Researcher: The target is a DUF2089 domain-containing protein, with this sequence: MIKEWNELTRLTGGAALVVERVRLAESGIAIEGEFAPPVLATLSAEDQVFIMAFIGAHGSIKDMERLFGISYPTVKNRLDKLANRLKMVEFEAMPRPAADSSKDVLEMLERGEISADEAVRRLE

The starting binder is this nanobody: EVQLVESGGGVVQPGGSLRLSCAASGFTLIFFSMYWYRQAAGIERELIASITVFGDTSYADSVKGRFTISRDNSENTMYLQMNSLRAEDTGLYYCVKQNPFADPGDPDGLVWGQGTLVTVSS

A model of the two together, with the target as the first chain:
Amino acid sequence: MIKEWNELTRLTGGAALVVERVRLAESGIAIEGEFAPPVLATLSAEDQVFIMAFIGAHGSIKDMERLFGISYPTVKNRLDKLANRLKMVEFEAMPRPAADSSKDVLEMLERGEISADEAVRRLE
Amino acid sequence: EVQLVESGGGVVQPGGSLRLSCAASGFTLIFFSMYWYRQAAGIERELIASITVFGDTSYADSVKGRFTISRDNSENTMYLQMNSLRAEDTGLYYCVKQNPFADPGDPDGLVWGQGTLVTVSS
């Protein structure tokens, strides 16, 4: 029987994981290697439900208070903790990679000299 | 206000069945892991059944195969179906909600109901 991913998260207590083998459910083909799970998969089931409820409530903190039976500061504190844990890229504070080359490509995109597809290709 | 109210306890003969209910208010039950604990006289509370936010169930060996935990979102209620009851099942049964958002050491880390008494006797 296929077990839910949350059983791994519970058993490992949030430890960093490396996925070594996956099997495609329908074909049975197995892929072996060393893969990092996406950060969302490292969250507890409760955190996943909290995020899904937040999206379903369209960001309404008042609705989150009602749905979870918790206070506004508790909702805000939990959102802050989740935001910090989920940061893979800090959009405003993150240094730009290859700053000189990336600046040139982004400036050309802003001026309309290249397309978005071409900009992505050059930044790769 | 967050509340859990158990009901359905009573006196039953060995081999009998009971269904316990845990009515939740002040929160949406299916967004939380929920638990049934029991406490016999002179013994520490024992975790006997759990259900996760995704509906996965787990049972103590002492009740496995005889007890079934379930929930009904439309009634915001959790249930414990208890079959093939034995004298050792006698005790106070608690509905328990996990609060994963509480800080460590927060007294609201678990929310307990008042308990419902189950007595198995001939």

Where does it sit on the target?

Modeller: On a mostly helical surface, where a hydrophobic patch of target A45, V49, F50, M52, A53, L67 and F68 is bordered by charged residues such as E7, E46 and R78. Numbering is sequential along each chain, not by an antibody scheme.

In the binder's CDR1, T28 hydrogen-bonds to target L67, while F31 and F32 lie against the patch and S33 hydrogen-bonds to target E46. In CDR2, V53 and F54 cover target A45 and V49. In CDR3, P100 meets target E46, and F101 reaches target F50, F68 and R78.

All structures and outcomes here come from computed predictions and their scoring, without experimental confirmation. Each mutant is built on the best design so far, the incumbent, and compared with it.

Researcher: What does T28I do in CDR1?

Modeller: It is predicted to be tolerated, and the starting design remains the incumbent. The hydrogen bond to target L67 runs between backbones, so isoleucine keeps it. The new residue also rests against L67, but that extra contact brings no clear benefit.

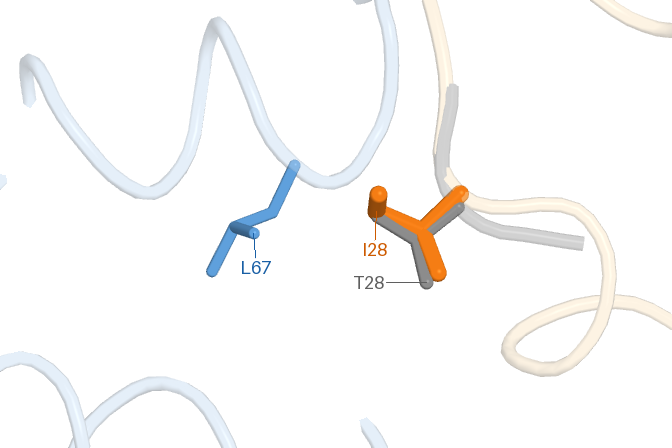
T28I beside target L67, with the old side chain in gray, the new one in orange and target residues in blue. These views use one predicted model apiece and draw its polar contacts as dashes; the discussion ignores those that don't recur across predictions.

Researcher: And F31R/D103E, in CDR1 and CDR3?

Modeller: That mutant comes out behind in the prediction. Binder F31 lies against target V49, A53, L67 and F68, whereas D103 only grazes target N77 and K81. The mutant cannot be placed reliably, so its contacts are unknown. A charge in the hydrophobic patch is the likelier problem, though the pair does not separate the two mutations.

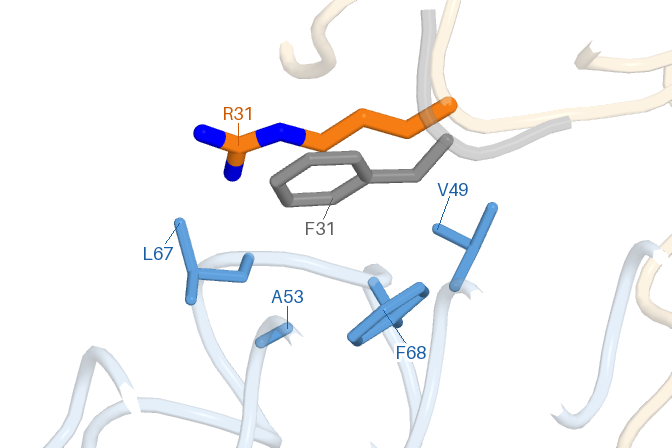
F31R with target V49, A53, L67 and F68.

Researcher: How does V53Y/D56H fare in CDR2?

Modeller: Predicted binding is weaker. Binder V53 sits against target A45 and V49, and D56 touches target E4 near the similarly charged E7. Histidine could ease that repulsion, while tyrosine needs much more room than valine, but there is no dependable structure to show either effect.

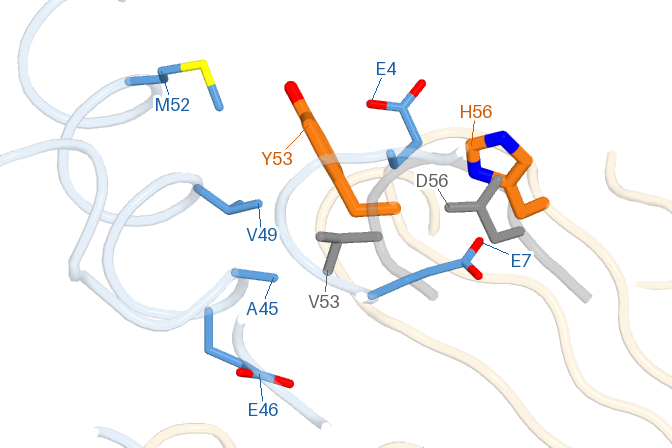
V53Y/D56H with target E4, E7, A45, E46, V49 and M52.

Researcher: What about V53Y alone?

Modeller: It is also inferior by the score, so tyrosine does harm without D56H. Again the binder's placement is uncertain. I infer that the space against target A45 and V49 suits a compact side chain better than a large ring.

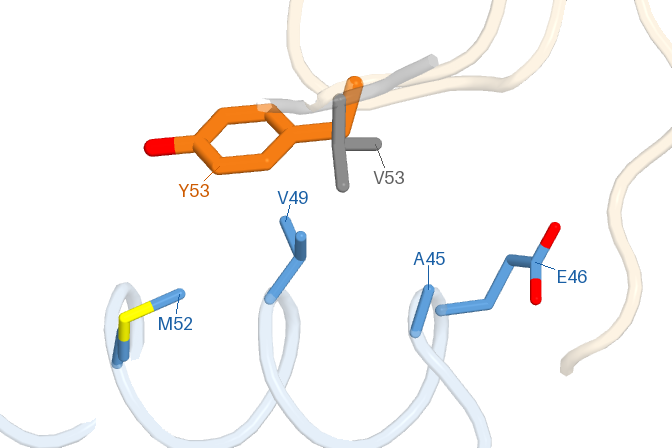
V53Y with target A45, E46, V49 and M52.

Researcher: Back in CDR1, what happens with F32L?

Modeller: The prediction is about level, and the incumbent stays. Leucine contacts target F68 as phenylalanine does, although neighbouring binder F31 loses touch with target A53. A hydrophobic side chain without a ring seems sufficient at 32.

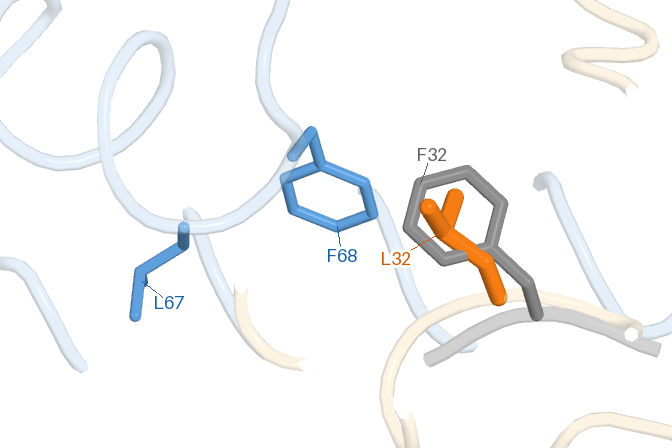
F32L near target L67 and F68.

Researcher: And F31N next door?

Modeller: The modelled interface deteriorates. Small, polar asparagine replaces the ring that spans target V49, A53, L67 and F68, and no trustworthy arrangement emerges. Together with the arginine-containing mutant, this suggests that position 31 needs a substantial nonpolar surface.

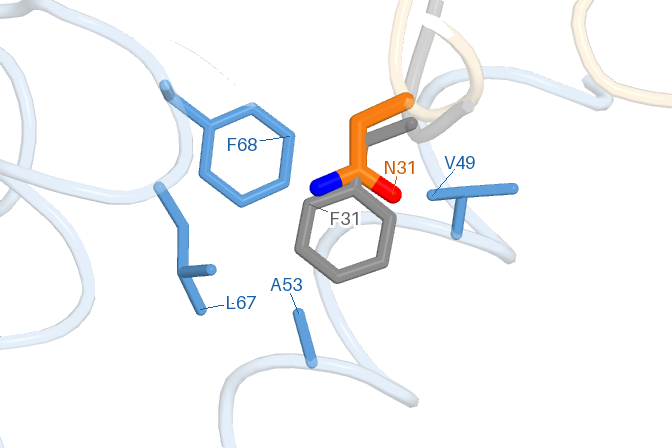
F31N with target V49, A53, L67 and F68.

Researcher: What does Q98Y do in CDR3?

Modeller: It comes out far ahead in the prediction and becomes the incumbent. Glutamine hardly reaches target E46, whereas tyrosine lies against it. Glutamate has a hydrocarbon stem as well as a charged tip, and a broad, rigid ring may cover it better than a flexible amide does, perhaps also steadying CDR3.

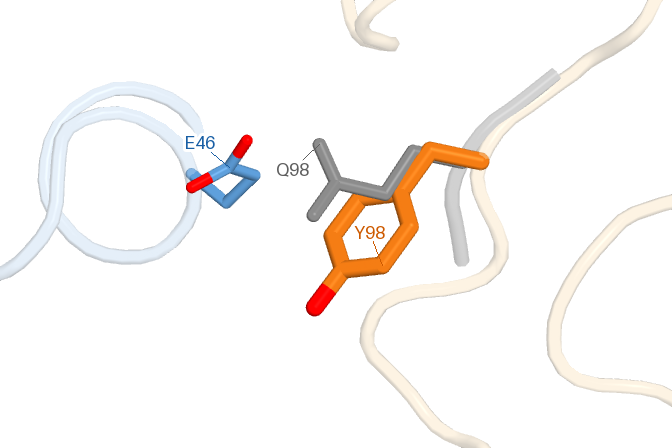
Q98Y beside target E46.

Researcher: With Y98 carried forward, how does T28R compare?

Modeller: The score is essentially unchanged, so it is not kept. In this incumbent, T28 touches target L67 and makes a further hydrogen bond to its backbone. Arginine loses that bond but retains the contact and the bond between backbones. As with isoleucine, the main chain appears to matter more than the side chain.

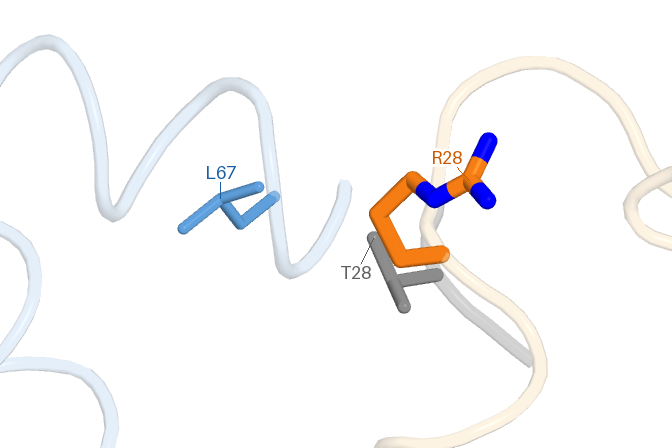
T28R beside target L67.

Researcher: What about F101M in CDR3?

Modeller: Predicted binding is much weaker. Binder F101 now nestles among target F50, F68, I70, T74 and R78, and methionine keeps all but T74. Elsewhere, binder Y98 loses its contact with target E46, and the P100 backbone loses its hydrogen bond to target R78. The rigid ring may therefore help position the surrounding loop, which hydrophobicity alone would not ensure.

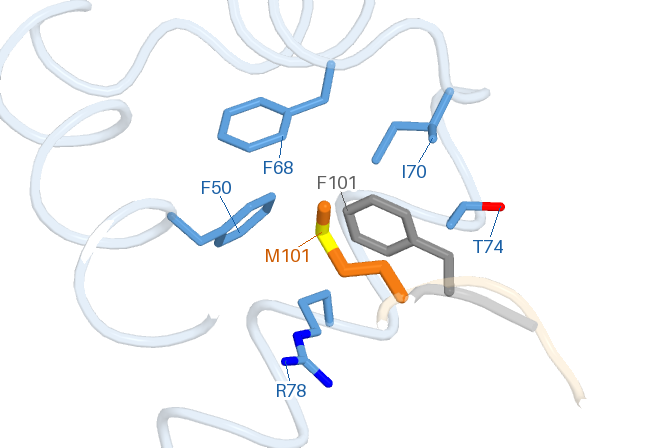
F101M among target F50, F68, I70, T74 and R78.

Researcher: And its neighbour, P100R?

Modeller: That is predicted to be severely damaging. Proline rests against target E46 while its backbone hydrogen-bonds to target R78. The mutant's geometry is too uncertain to read. Arginine might loosen a loop that proline constrains, or bring unwelcome positive charge near R78.

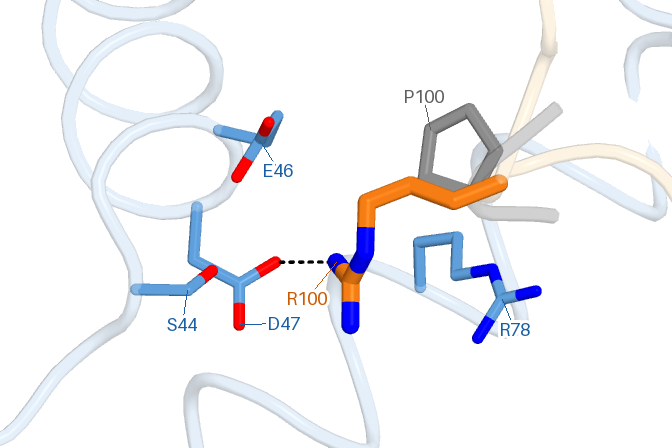
P100R with target S44, E46, D47 and R78.

Researcher: How does V53A/Y98R turn out?

Modeller: It is far inferior by the score. Alanine at 53 keeps contact with target V49 but loses A45, and arginine at 98 replaces the ring's contact with a salt bridge to target E46. Neither mutation can be blamed alone, but pairing opposite charges does not rescue a mutant that gives up this packing.

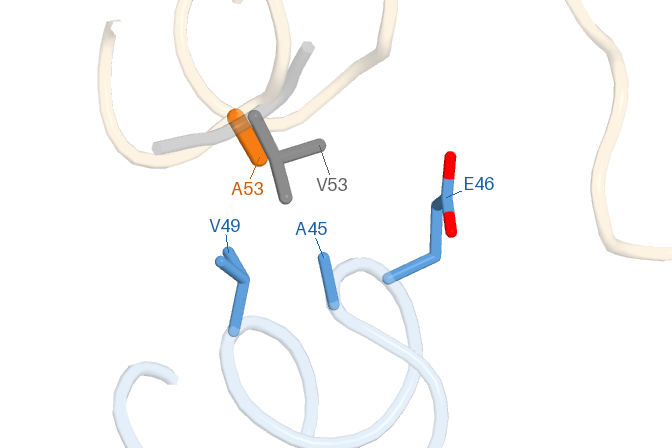
V53A with target A45, E46 and V49.

Researcher: What about T52F/P107E, in CDR2 and CDR3?

Modeller: The modelled interface improves, and both mutations join Y98 in the incumbent. Threonine at 52 only brushes target R10, while phenylalanine lies against it, as aromatic rings often do with arginine. Binder D56 also gains a salt bridge to target R10 and contact with E7. Position 107 has no consistent target contact before or after. The contacts point toward F52, but an indirect contribution from E107 cannot be excluded.

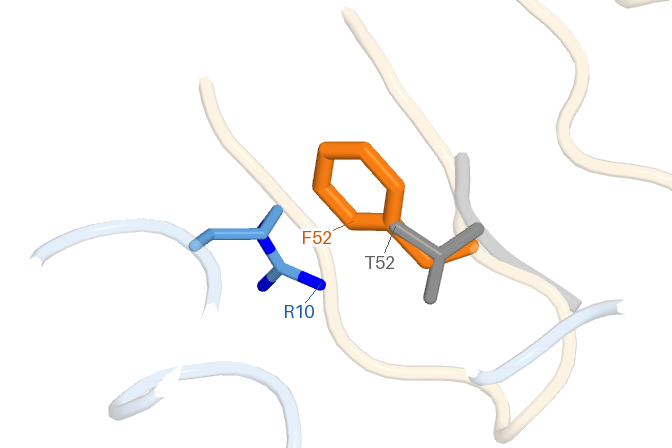
T52F beside target R10.

Researcher: On that background, what does F54H/F101Y do?

Modeller: It comes out behind in the prediction. Binder F54 covers target N6, A45, Q48, V49 and M52. Histidine hydrogen-bonds to N6 and Q48 and still touches N6 and A45, but gives up V49 and M52. Tyrosine at 101 retains phenylalanine's partners. Lost hydrophobic coverage at 54 is a plausible cause, although the added hydroxyl at 101 could carry its own cost.

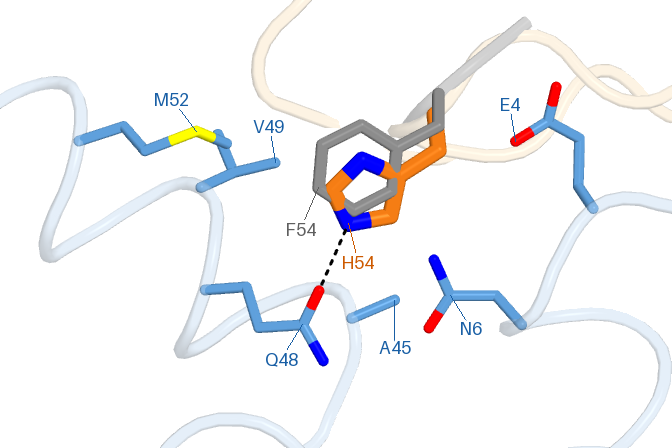
F54H with target E4, N6, A45, Q48, V49 and M52.

Researcher: And F27W in CDR1?

Modeller: It roughly ties in the prediction, leaving the incumbent in place. Binder F27 leans on target F68, whereas tryptophan only skims target R66, L67, F68 and G69. That close contact with F68 seems dispensable, at least while the residue stays aromatic.

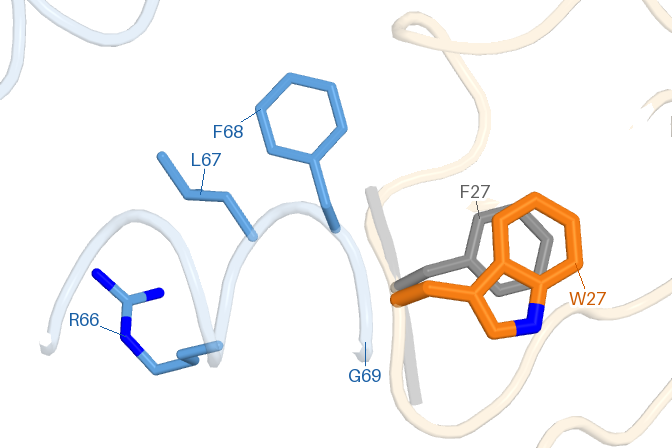
F27W near target R66, L67, F68 and G69.

Researcher: What happens with F27L/P100E?

Modeller: The modelled interface deteriorates sharply. Leucine at 27 skims the same stretch as tryptophan. Glutamate at 100 loses proline's contact with target E46 and the backbone hydrogen bond to R78, which it scarcely reaches despite its opposite charge. Binder Y98 also loses target E46, and T28 loses its additional bond to target L67. Given P100R, I suspect the missing proline, though F27L is not tested alone.

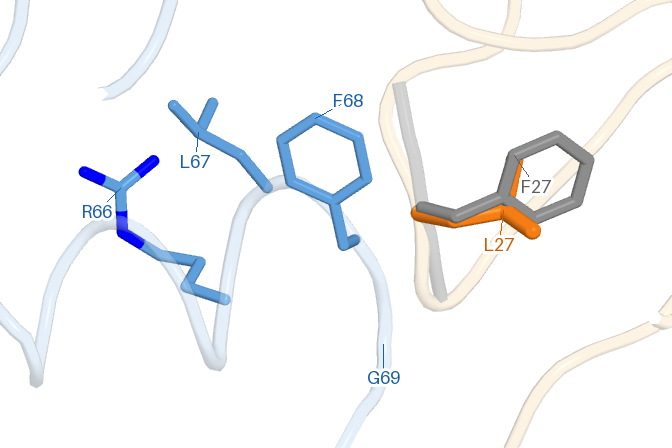
F27L near target R66, L67, F68 and G69.

Researcher: How about F52G/F54L in CDR2?

Modeller: Predicted binding is weaker. Glycine has no side chain to lay against target R10, and leucine at 54 retains only target A45. Binder V53 gains contact with target E46, while D56 loses both its contact with target E7 and the like-charge proximity. Reduced coverage by the two rings probably outweighs any relief, but their shares cannot be separated.

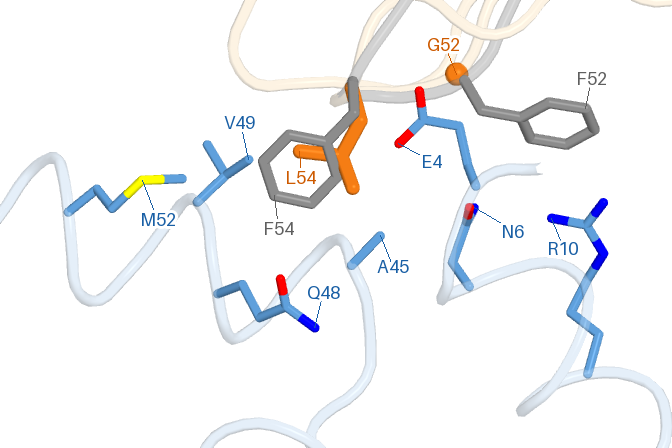
F52G/F54L with target E4, N6, R10, A45, Q48, V49 and M52.

Researcher: And F101D in CDR3?

Modeller: It is inferior by the score. Aspartate forms a salt bridge with target R78 and touches T74, but abandons F50, F68 and I70. The bond from the binder's P100 backbone to R78 disappears, as does T28's additional bond to target L67. As with methionine, removing the ring seems to disturb more than its own pocket.

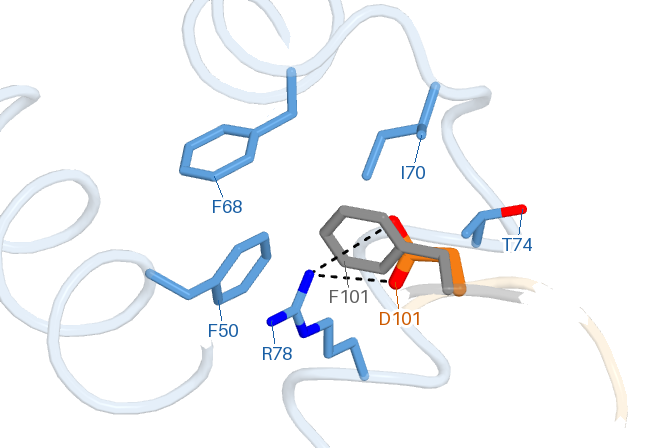
F101D among target F50, F68, I70, T74 and R78.

Researcher: Which design is best overall?

Modeller: The one carrying T52F/Q98Y/P107E. It is far superior to the start by the score, and its interface is predicted with moderate confidence. Its sequence is: EVQLVESGGGVVQPGGSLRLSCAASGFTLIFFSMYWYRQAAGIERELIASIFVFGDTSYADSVKGRFTISRDNSENTMYLQMNSLRAEDTGLYYCVKYNPFADPGDEDGLVWGQGTLVTVSS

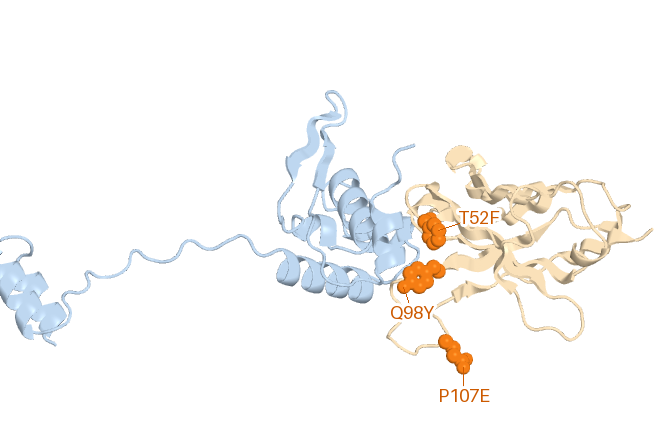
The whole final complex, with the target in pale blue, the binder in pale orange and the side chains changed by T52F/Q98Y/P107E as orange spheres.

Researcher: So what does this target want from a binder?

Modeller: The predictions favor aromatic coverage of its hydrophobic patch from all three loops: binder F31 against target V49, A53, L67 and F68, binder F54 over target A45, V49 and M52, and binder F101 against target F50, F68 and I70. They also favor rings at the charged border. Tyrosine at 98 against target E46 is the clearest single gain, while phenylalanine at 52 against target R10 is supported only together with binder E107.

Around those rings, they favor a compact valine at 53 and proline at 100, whose backbone bonds to target R78. There is more freedom in parts of CDR1, where 28 accepts isoleucine or arginine, 32 accepts leucine and 27 accepts tryptophan, all without clear gain.

They argue against polar or charged residues at 31, a bulky ring at 53, replacing proline at 100 and removing the ring at 101. They also discourage trading packing for polar pairings: the mutants that make that exchange for a salt bridge or hydrogen bonds all come out behind.